# Fitting a nanobody to a CobE/GbiG domain

The target was a CobE/GbiG C-terminal domain-containing protein from Acetobacter estunensis. Its binding site combined hydrophobic side chains on strands and loops with exposed backbone and a rim of polar residues.

Target sequence: MVRGEGDGRMIVAGIGCRPGISADNVVELVAQMQQQAGVSANVLAIPAFRQEEPGLAEAAERLSLPVRVLDLEILRSRQGECVSVSDAARKAHGLASVAEACALAGAGKGSILLAPREKGRDVTCALAKRLVRTGDES

The binder was a 118-residue nanobody, numbered here sequentially rather than by an antibody scheme.

Starting sequence: QVQLVETGGGLVQAGGSLRLSCATSGFTSNIYSTGWYRQAPGKERELVASIIRETEILYADSVKGRFTISRDNAKNTISLEMNSLKPDDTAVYYCNIILRGGDGKQNWGQGTQVTVSS

This is the structural model for those sequences.
Amino acid sequence: MVRGEGDGRMIVAGIGCRPGISADNVVELVAQMQQQAGVSANVLAIPAFRQEEPGLAEAAERLSLPVRVLDLEILRSRQGECVSVSDAARKAHGLASVAEACALAGAGKGSILLAPREKGRDVTCALAKRLVRTGDES
Amino acid sequence: QVQLVETGGGLVQAGGSLRLSCATSGFTSNIYSTGWYRQAPGKERELVASIIRETEILYADSVKGRFTISRDNAKNTISLEMNSLKPDDTAVYYCNIILRGGDGKQNWGQGTQVTVSS
Repeated sequence: MVRGEGDGRMIVAGIGCRPGISADNVVELVAQMQQQAGVSANVLAIPAFRQEEPGLAEAAERLSLPVRVLDLEILRSRQGECVSVSDAARKAHGLASVAEACALAGAGKGSILLAPREKGRDVTCALAKRLVRTGDES
Repeated sequence: QVQLVETGGGLVQAGGSLRLSCATSGFTSNIYSTGWYRQAPGKERELVASIIRETEILYADSVKGRFTISRDNAKNTISLEMNSLKPDDTAVYYCNIILRGGDGKQNWGQGTQVTVSS
């Protein structure tokens, strides 16, 4: 059985942000990232420690993206694949980049960064792509 | 220090071809990704083509089938072969690399102008 067609085109926008983030800032940065990379995201991935932020929920609705919430332990498991380093994320959470970890974790094992972390106003974003796999467990 | 030098731009009629080249130097780390971006006047810079982790190649939808990105490790060059050029392809084209161990820094060239006349 051949699997992975839907999953093989998954693009995940991973988000890091300050508490109190406005949805406008998130939407603006994600749109910019998509334009610059020439792709559309399918999922907005956010860290569990920001899952209660109204600005993220509103941004996801405005972008028409489902939200994937990633636990800190899962994010830490992907930090060796990050290419950016944030002193704030390292100090607060032990992560090289919250945005890159969210994108990679949200896209699944074997994913790659399409666009490394970029900064907007109080928000960071990275894009990752899920690679096609035989035997997808979704 | 990382240096990227683009060459091969110029004026060409619609339907024509150009090959851009980017000479890379000044690093010993492995490349995570490399790409060509373009920026037309009054527009934001956009990705044209990239190679990620040596094997994953992406193209913007607007150039798919017409442009080919390649990398020659022996010559430390990144090329963009552009065929069936359209006036909408007119832009400054920039070479970009991201290195492993470079803390996510994007390294950019100075750019080369491509102008496609009708």

All structures and binding outcomes below were computed, and none was measured.

At the start, all three binding loops met the target. Y32 in CDR1 lay against target V83 and L113. In CDR2, I52, R53 and E56 gathered around target I112, while L58 met target K129. In CDR3, I98 rested on target P116, and the backbones of D103 and G104 hydrogen-bonded to that of target V83. Each variant was made from the best design so far, called the working design, and compared with it.

## CDR3 and the target's loops

The first substitution was I to Y at position 98, where isoleucine touched target P116. Following this change, the target was predicted to be bound far better, and Y98 entered the working design. The tyrosine covered target V83 as well as P116 and hydrogen-bonded to the backbone of target R117. The pose shifted too: binder Y32 reached target P116, and binder G101 and G102 took over the backbone pairing, with target V83 and V85 respectively. The broad ring probably bridged the target's loops better than isoleucine could.

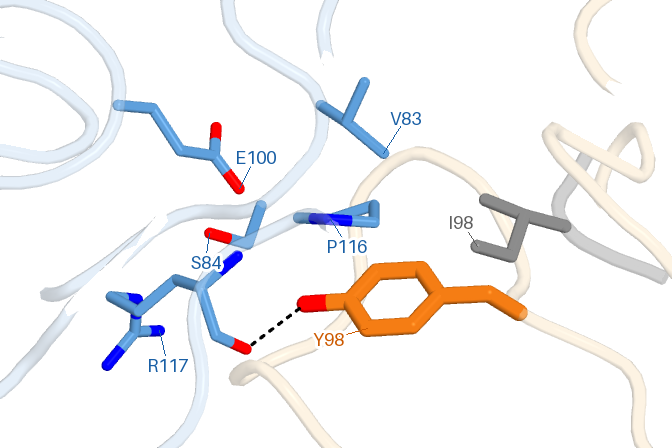
I to Y at position 98, with the old side chain gray, the new one orange, and target residues including V83, P116 and R117 blue. The close-ups each come from a single predicted structure, whose polar contacts are dashed; the text follows the consensus of the predictions, so the two can differ.

Next came G to A at position 104, where glycine grazed target S84 and R117. With this substitution, the nanobody was expected to bind less strongly, so glycine stayed. Alanine kept only a faint contact with target R117, and its methyl group may have restricted the loop's shape.

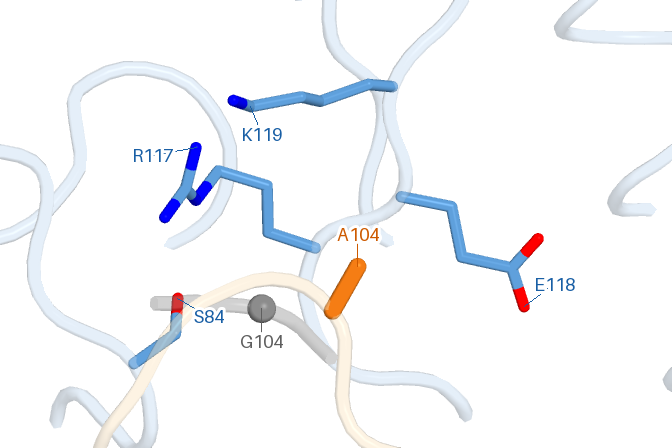
G to A at position 104, beside target S84, R117, E118 and K119.

Y to H at position 98 replaced the ring that touched target V83, P116 and the R117 backbone. It yielded a predicted binder about equivalent to the working design, which kept tyrosine. Histidine retained only the packing against target P116, suggesting that a flat ring there mattered more than the hydrogen bond.

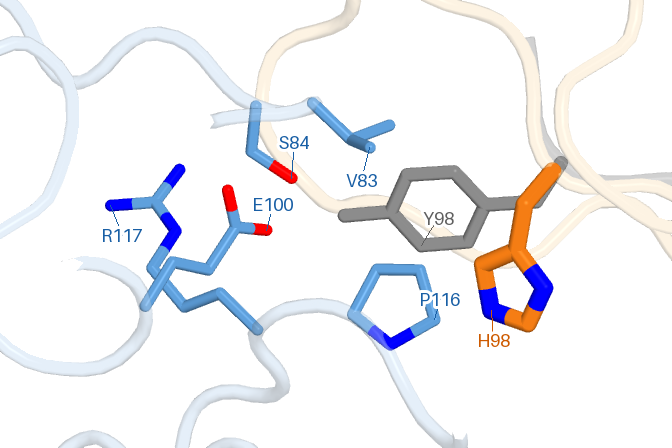
Y to H at position 98, with target V83, P116 and R117.

## The hydrophobic patch and its rim

L to F at position 58 changed a CDR2 leucine that now only brushed target L114. The prediction had this variant binding more tightly, and F58 was carried forward. Phenylalanine settled against target I112 and L114, its larger ring apparently reaching hydrophobic surface that leucine had left uncovered.

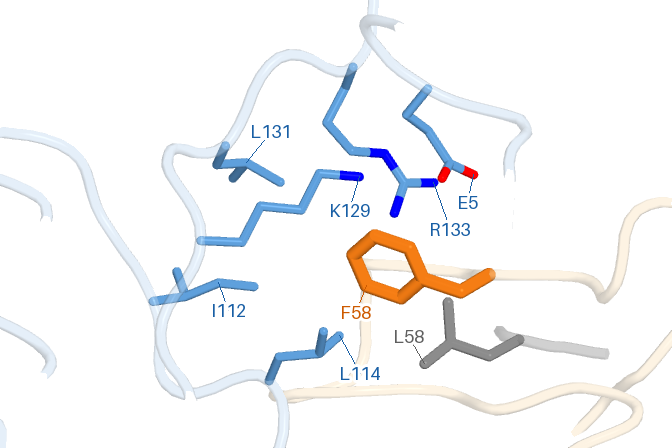
L to F at position 58, near target I112, L114, K129 and L131.

Next door, Y to F at position 59 removed a hydroxyl from a residue with no lasting target contact. Afterward, the target was predicted to be bound about as well as before, and tyrosine stayed. Phenylalanine did not engage the target either, which probably explains the indifference, although binder E56 lost its contact with target I112.

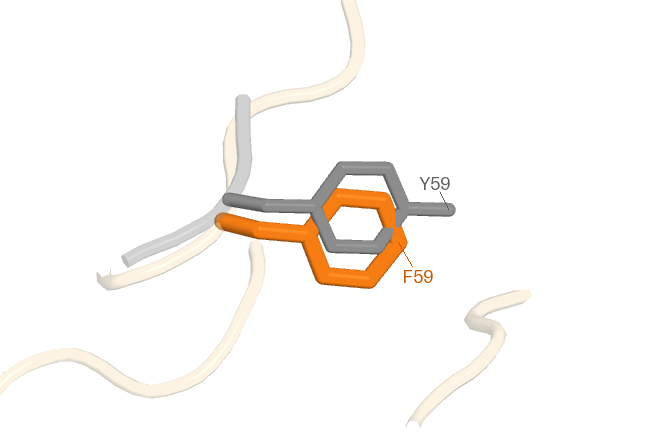
Y to F at position 59, with no target residue near enough to draw.

Y to L at position 98 put an aliphatic side chain where tyrosine met target V83, P116 and R117. So altered, the nanobody was expected to bind far less strongly, and the variant was dropped. Leucine still touched target V83 and P116, but the hydrogen bond disappeared and the pose moved. Despite some new contacts, binder Y32 left target P116, binder F58 left target I112, and binder G101 unpaired from target V83. Since histidine had managed without the hydrogen bond, the likelier problem was the missing aromatic ring.

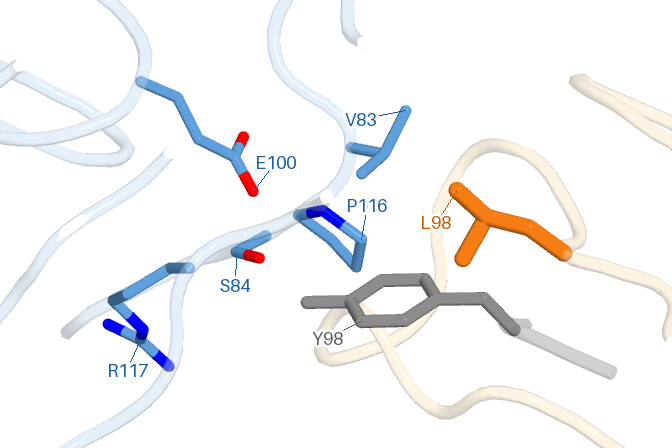
Y to L at position 98, with target V83, P116 and R117.

G to A at position 104 was then tried with F58 present, the glycine now lightly touching target S84, R117 and E118. It again yielded a looser predicted binder and was set aside. Alanine only skimmed target R117. Binder D103 traded a backbone hydrogen bond to that arginine for a salt bridge, while binder F58 lost target L114 and binder Q106 lost its hydrogen bond to target E118. A small change in the loop seemed to spread across the interface.

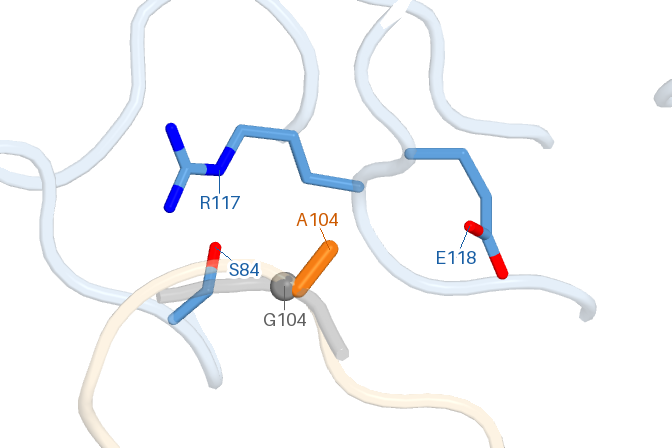
G to A at position 104, beside target S84, R117 and E118.

I to F at position 52 enlarged a CDR2 side chain nestled against target I112 and L114. In the model, this left the nanobody binding far less tightly, so isoleucine remained. The variant could not be placed reliably on the target, leaving no contacts to interpret. The ring may have been too bulky for an already snug spot.

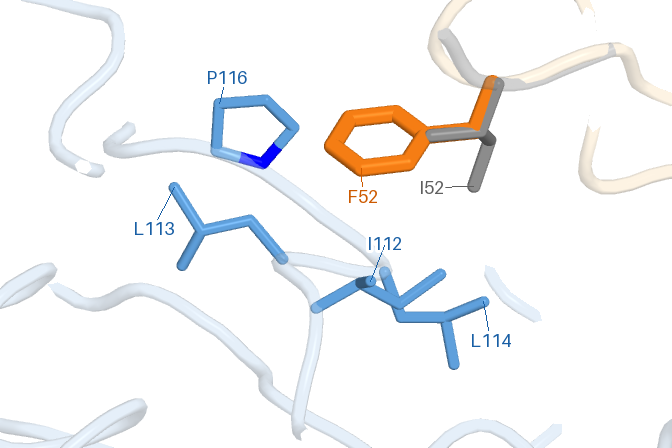
I to F at position 52, overlaid on the working design's pose near target I112, L113, L114 and P116.

R to L at position 100 removed a CDR3 charge from a residue in only glancing contact with target V83. Following the substitution, predicted binding was far worse, and arginine was kept. Leucine actually made fuller contact with target V83, so the contacts did not explain the loss.

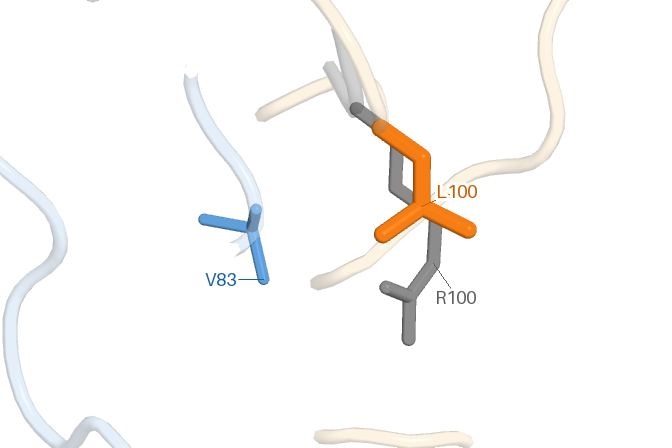
R to L at position 100, next to target V83.

G to K at position 104 introduced a long, charged side chain where glycine skirted target S84, R117 and E118. With lysine there, the nanobody was computed to bind far less strongly, and the change was discarded. Lysine found no stable partner. Binder D103 gained a salt bridge to target R117, but binder Q106 lost its hydrogen bond to target E118, again suggesting a disturbed loop.

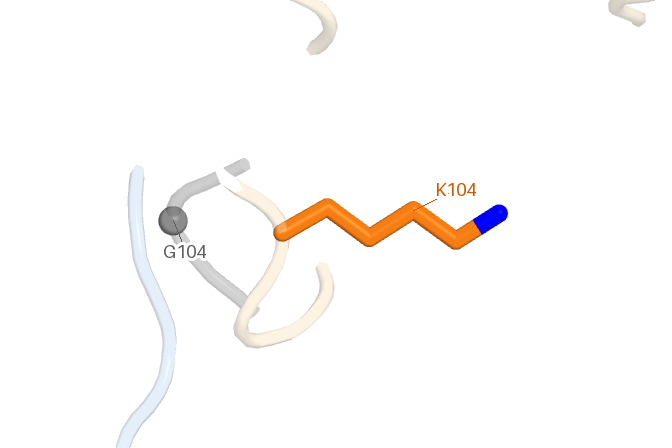
G to K at position 104, with the earlier binder overlaid on the new pose and no target residue near enough to draw.

G to S at position 104 placed a small polar group by the same target residues, S84, R117 and E118. This produced a looser binder in the prediction, and glycine stayed. Serine hydrogen-bonded to target R117, but binder D103 lost its backbone bond to that residue and binder F58 slipped off target L114. With nonpolar, charged and polar replacements all faring worse, the loop probably depended on glycine's backbone freedom.

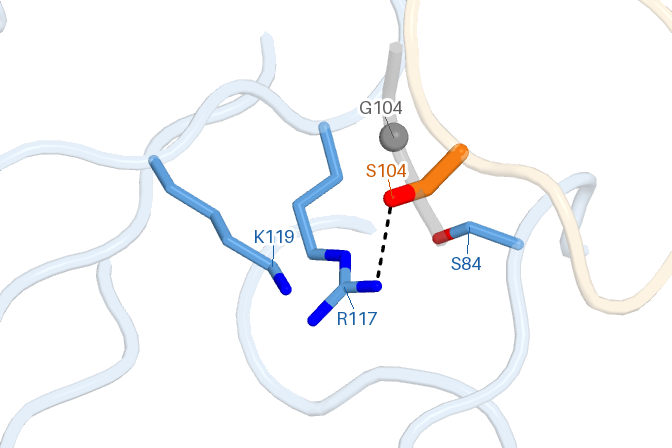
G to S at position 104, beside target S84, R117 and K119.

Y to L at position 32 replaced the CDR1 tyrosine that lay across target V83, L113 and P116 and hydrogen-bonded to the L113 backbone. The substitution was predicted to leave binding far weaker and was not kept. No dependable bound arrangement emerged. Leucine lacks both the ring and the hydroxyl, and either loss could have been responsible.

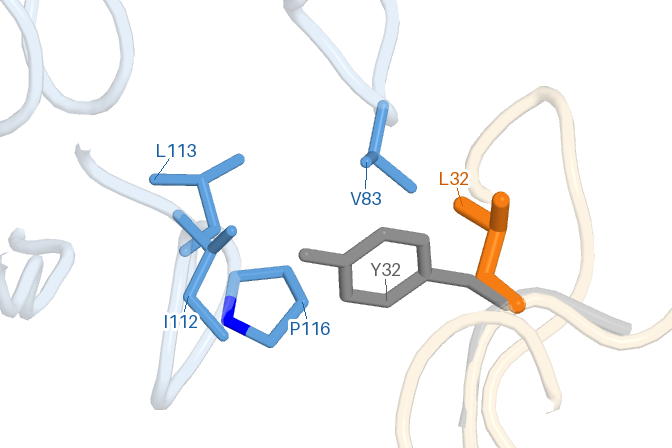
Y to L at position 32, overlaid on the working design's pose near target V83, I112, L113 and P116.

I to R at position 52 put a charge where isoleucine met target I112 and L114. After this change, the target was expected to be bound far worse, and isoleucine was retained. As with phenylalanine, the model gave no trustworthy placement. Both results suggested that this spot suited a compact hydrophobic side chain.

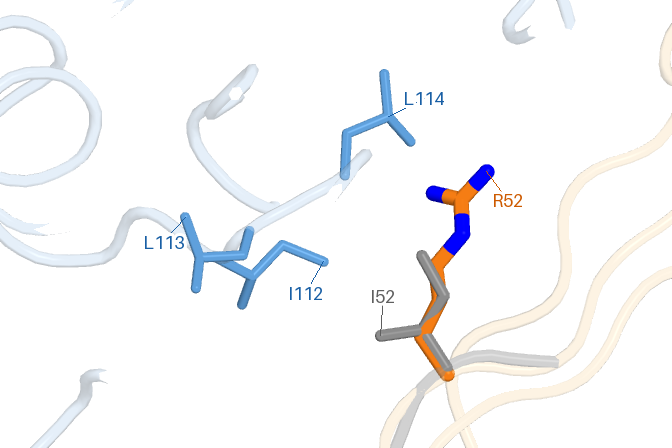
I to R at position 52, overlaid on the working design's pose near target I112, L113 and L114.

## The tip and flanks of CDR3

G to Y at position 102 added a large side chain to a residue whose backbone paired with that of target V85. With this substitution, the nanobody was predicted to bind more strongly, and Y102 joined the working design. Tyrosine lay against target V85 and D87 and hydrogen-bonded to target R90. Binder G101 took over the backbone bond to target V85, though binder D103 lost its own to target R117. The gain likely came from covering new surface while preserving the backbone pairing.

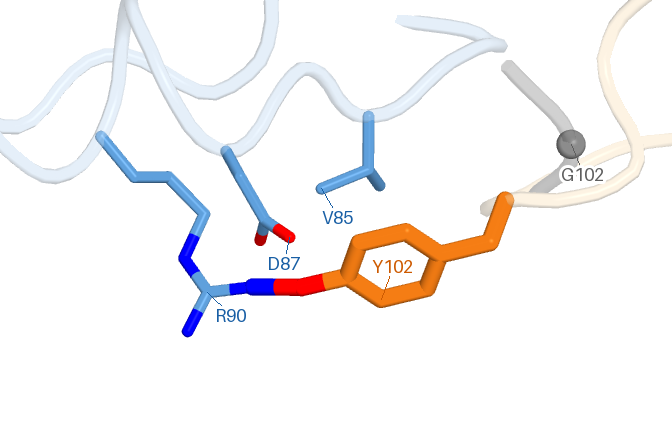
G to Y at position 102, with target V85, D87 and R90.

L to E at position 99 put an acid in place of a leucine that just grazed target V83. It yielded a far looser predicted binder and was set aside. Glutamate made no persistent target contact. Binder Y98 and Q106 lost their hydrogen bonds to target R117 and E118 respectively, and Y37 in the nanobody's framework left target Q36. Leucine may have helped hold CDR3 in shape.

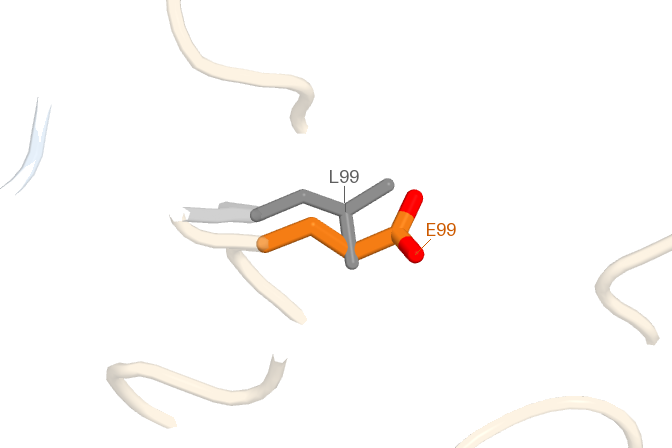
L to E at position 99, with no target residue near enough to draw.

Q to K at position 106 changed a glutamine that both leaned on target E118 and hydrogen-bonded to it. By the prediction, this left the nanobody binding far less tightly, so glutamine remained. Lysine formed a salt bridge with target E118, but the loop tip rearranged. The backbone bond to target V85 passed from binder G101 to Y102, whose side chain lost its hold on target V85 and R90. The new charge pair apparently could not repay those losses.

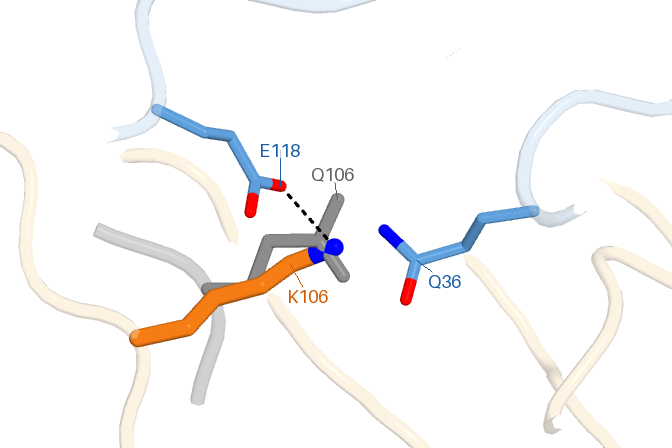
Q to K at position 106, with target Q36 and E118.

R to K at position 100 kept the positive charge on a residue that only brushed target V83. Following this swap, the target was predicted to be bound far worse, and arginine stayed. Lysine touched target V83 just as lightly, but the pose shifted and binder W108 came away from target Q36. Since neither leucine nor lysine could stand in, arginine may have had a structural role that its target contacts did not reveal.

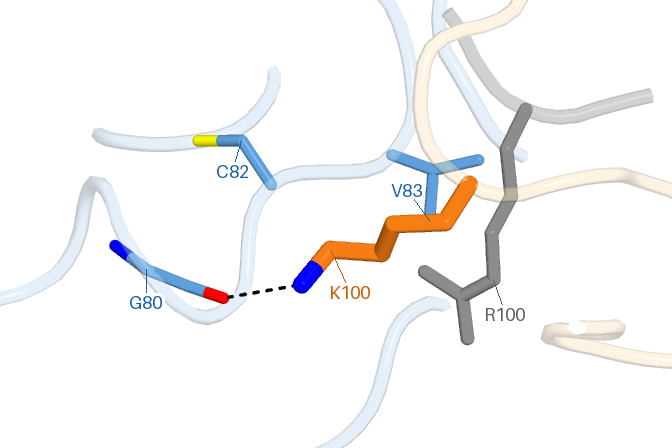
R to K at position 100, near target G80, C82 and V83.

## The assembled interface

The best design overall carried I to Y at position 98, L to F at position 58 and G to Y at position 102. It was predicted to bind far better than the starting nanobody, and its interface was modelled with confidence.

Final sequence: QVQLVETGGGLVQAGGSLRLSCATSGFTSNIYSTGWYRQAPGKERELVASIIRETEIFYADSVKGRFTISRDNAKNTISLEMNSLKPDDTAVYYCNIYLRGYDGKQNWGQGTQVTVSS

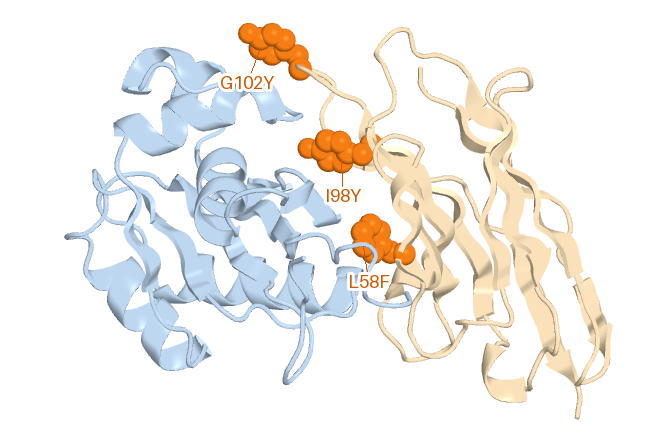
The whole final complex, with the target pale blue, the binder pale orange and the substituted side chains as orange spheres.

## What this target wants from a binder

The predictions favored aromatic side chains over the target's hydrophobic surface. Binder Y32 and a ring at position 98, either tyrosine or histidine, covered the area around target V83 and P116. On the strand bearing target I112 and L114, the preferred binder residues were a compact isoleucine at 52 and a phenylalanine at 58.

Around that center, they favored backbone pairing of binder G101 with target V83 and V85, a tyrosine at binder position 102 reaching target D87 and R90, and a neutral glutamine at 106 against target E118. The nanobody's framework residues Y37, E44, R45, L47 and W108 also met the target helix at Q35 to A37, although none was varied.

The changes to avoid, on these predictions, were aliphatic residues at binder position 98, leucine at 32, larger side chains at 52, and lysine at 106. Binder L99, R100 and G104 were also best left alone: they hardly touched the target, yet every replacement tried weakened predicted binding.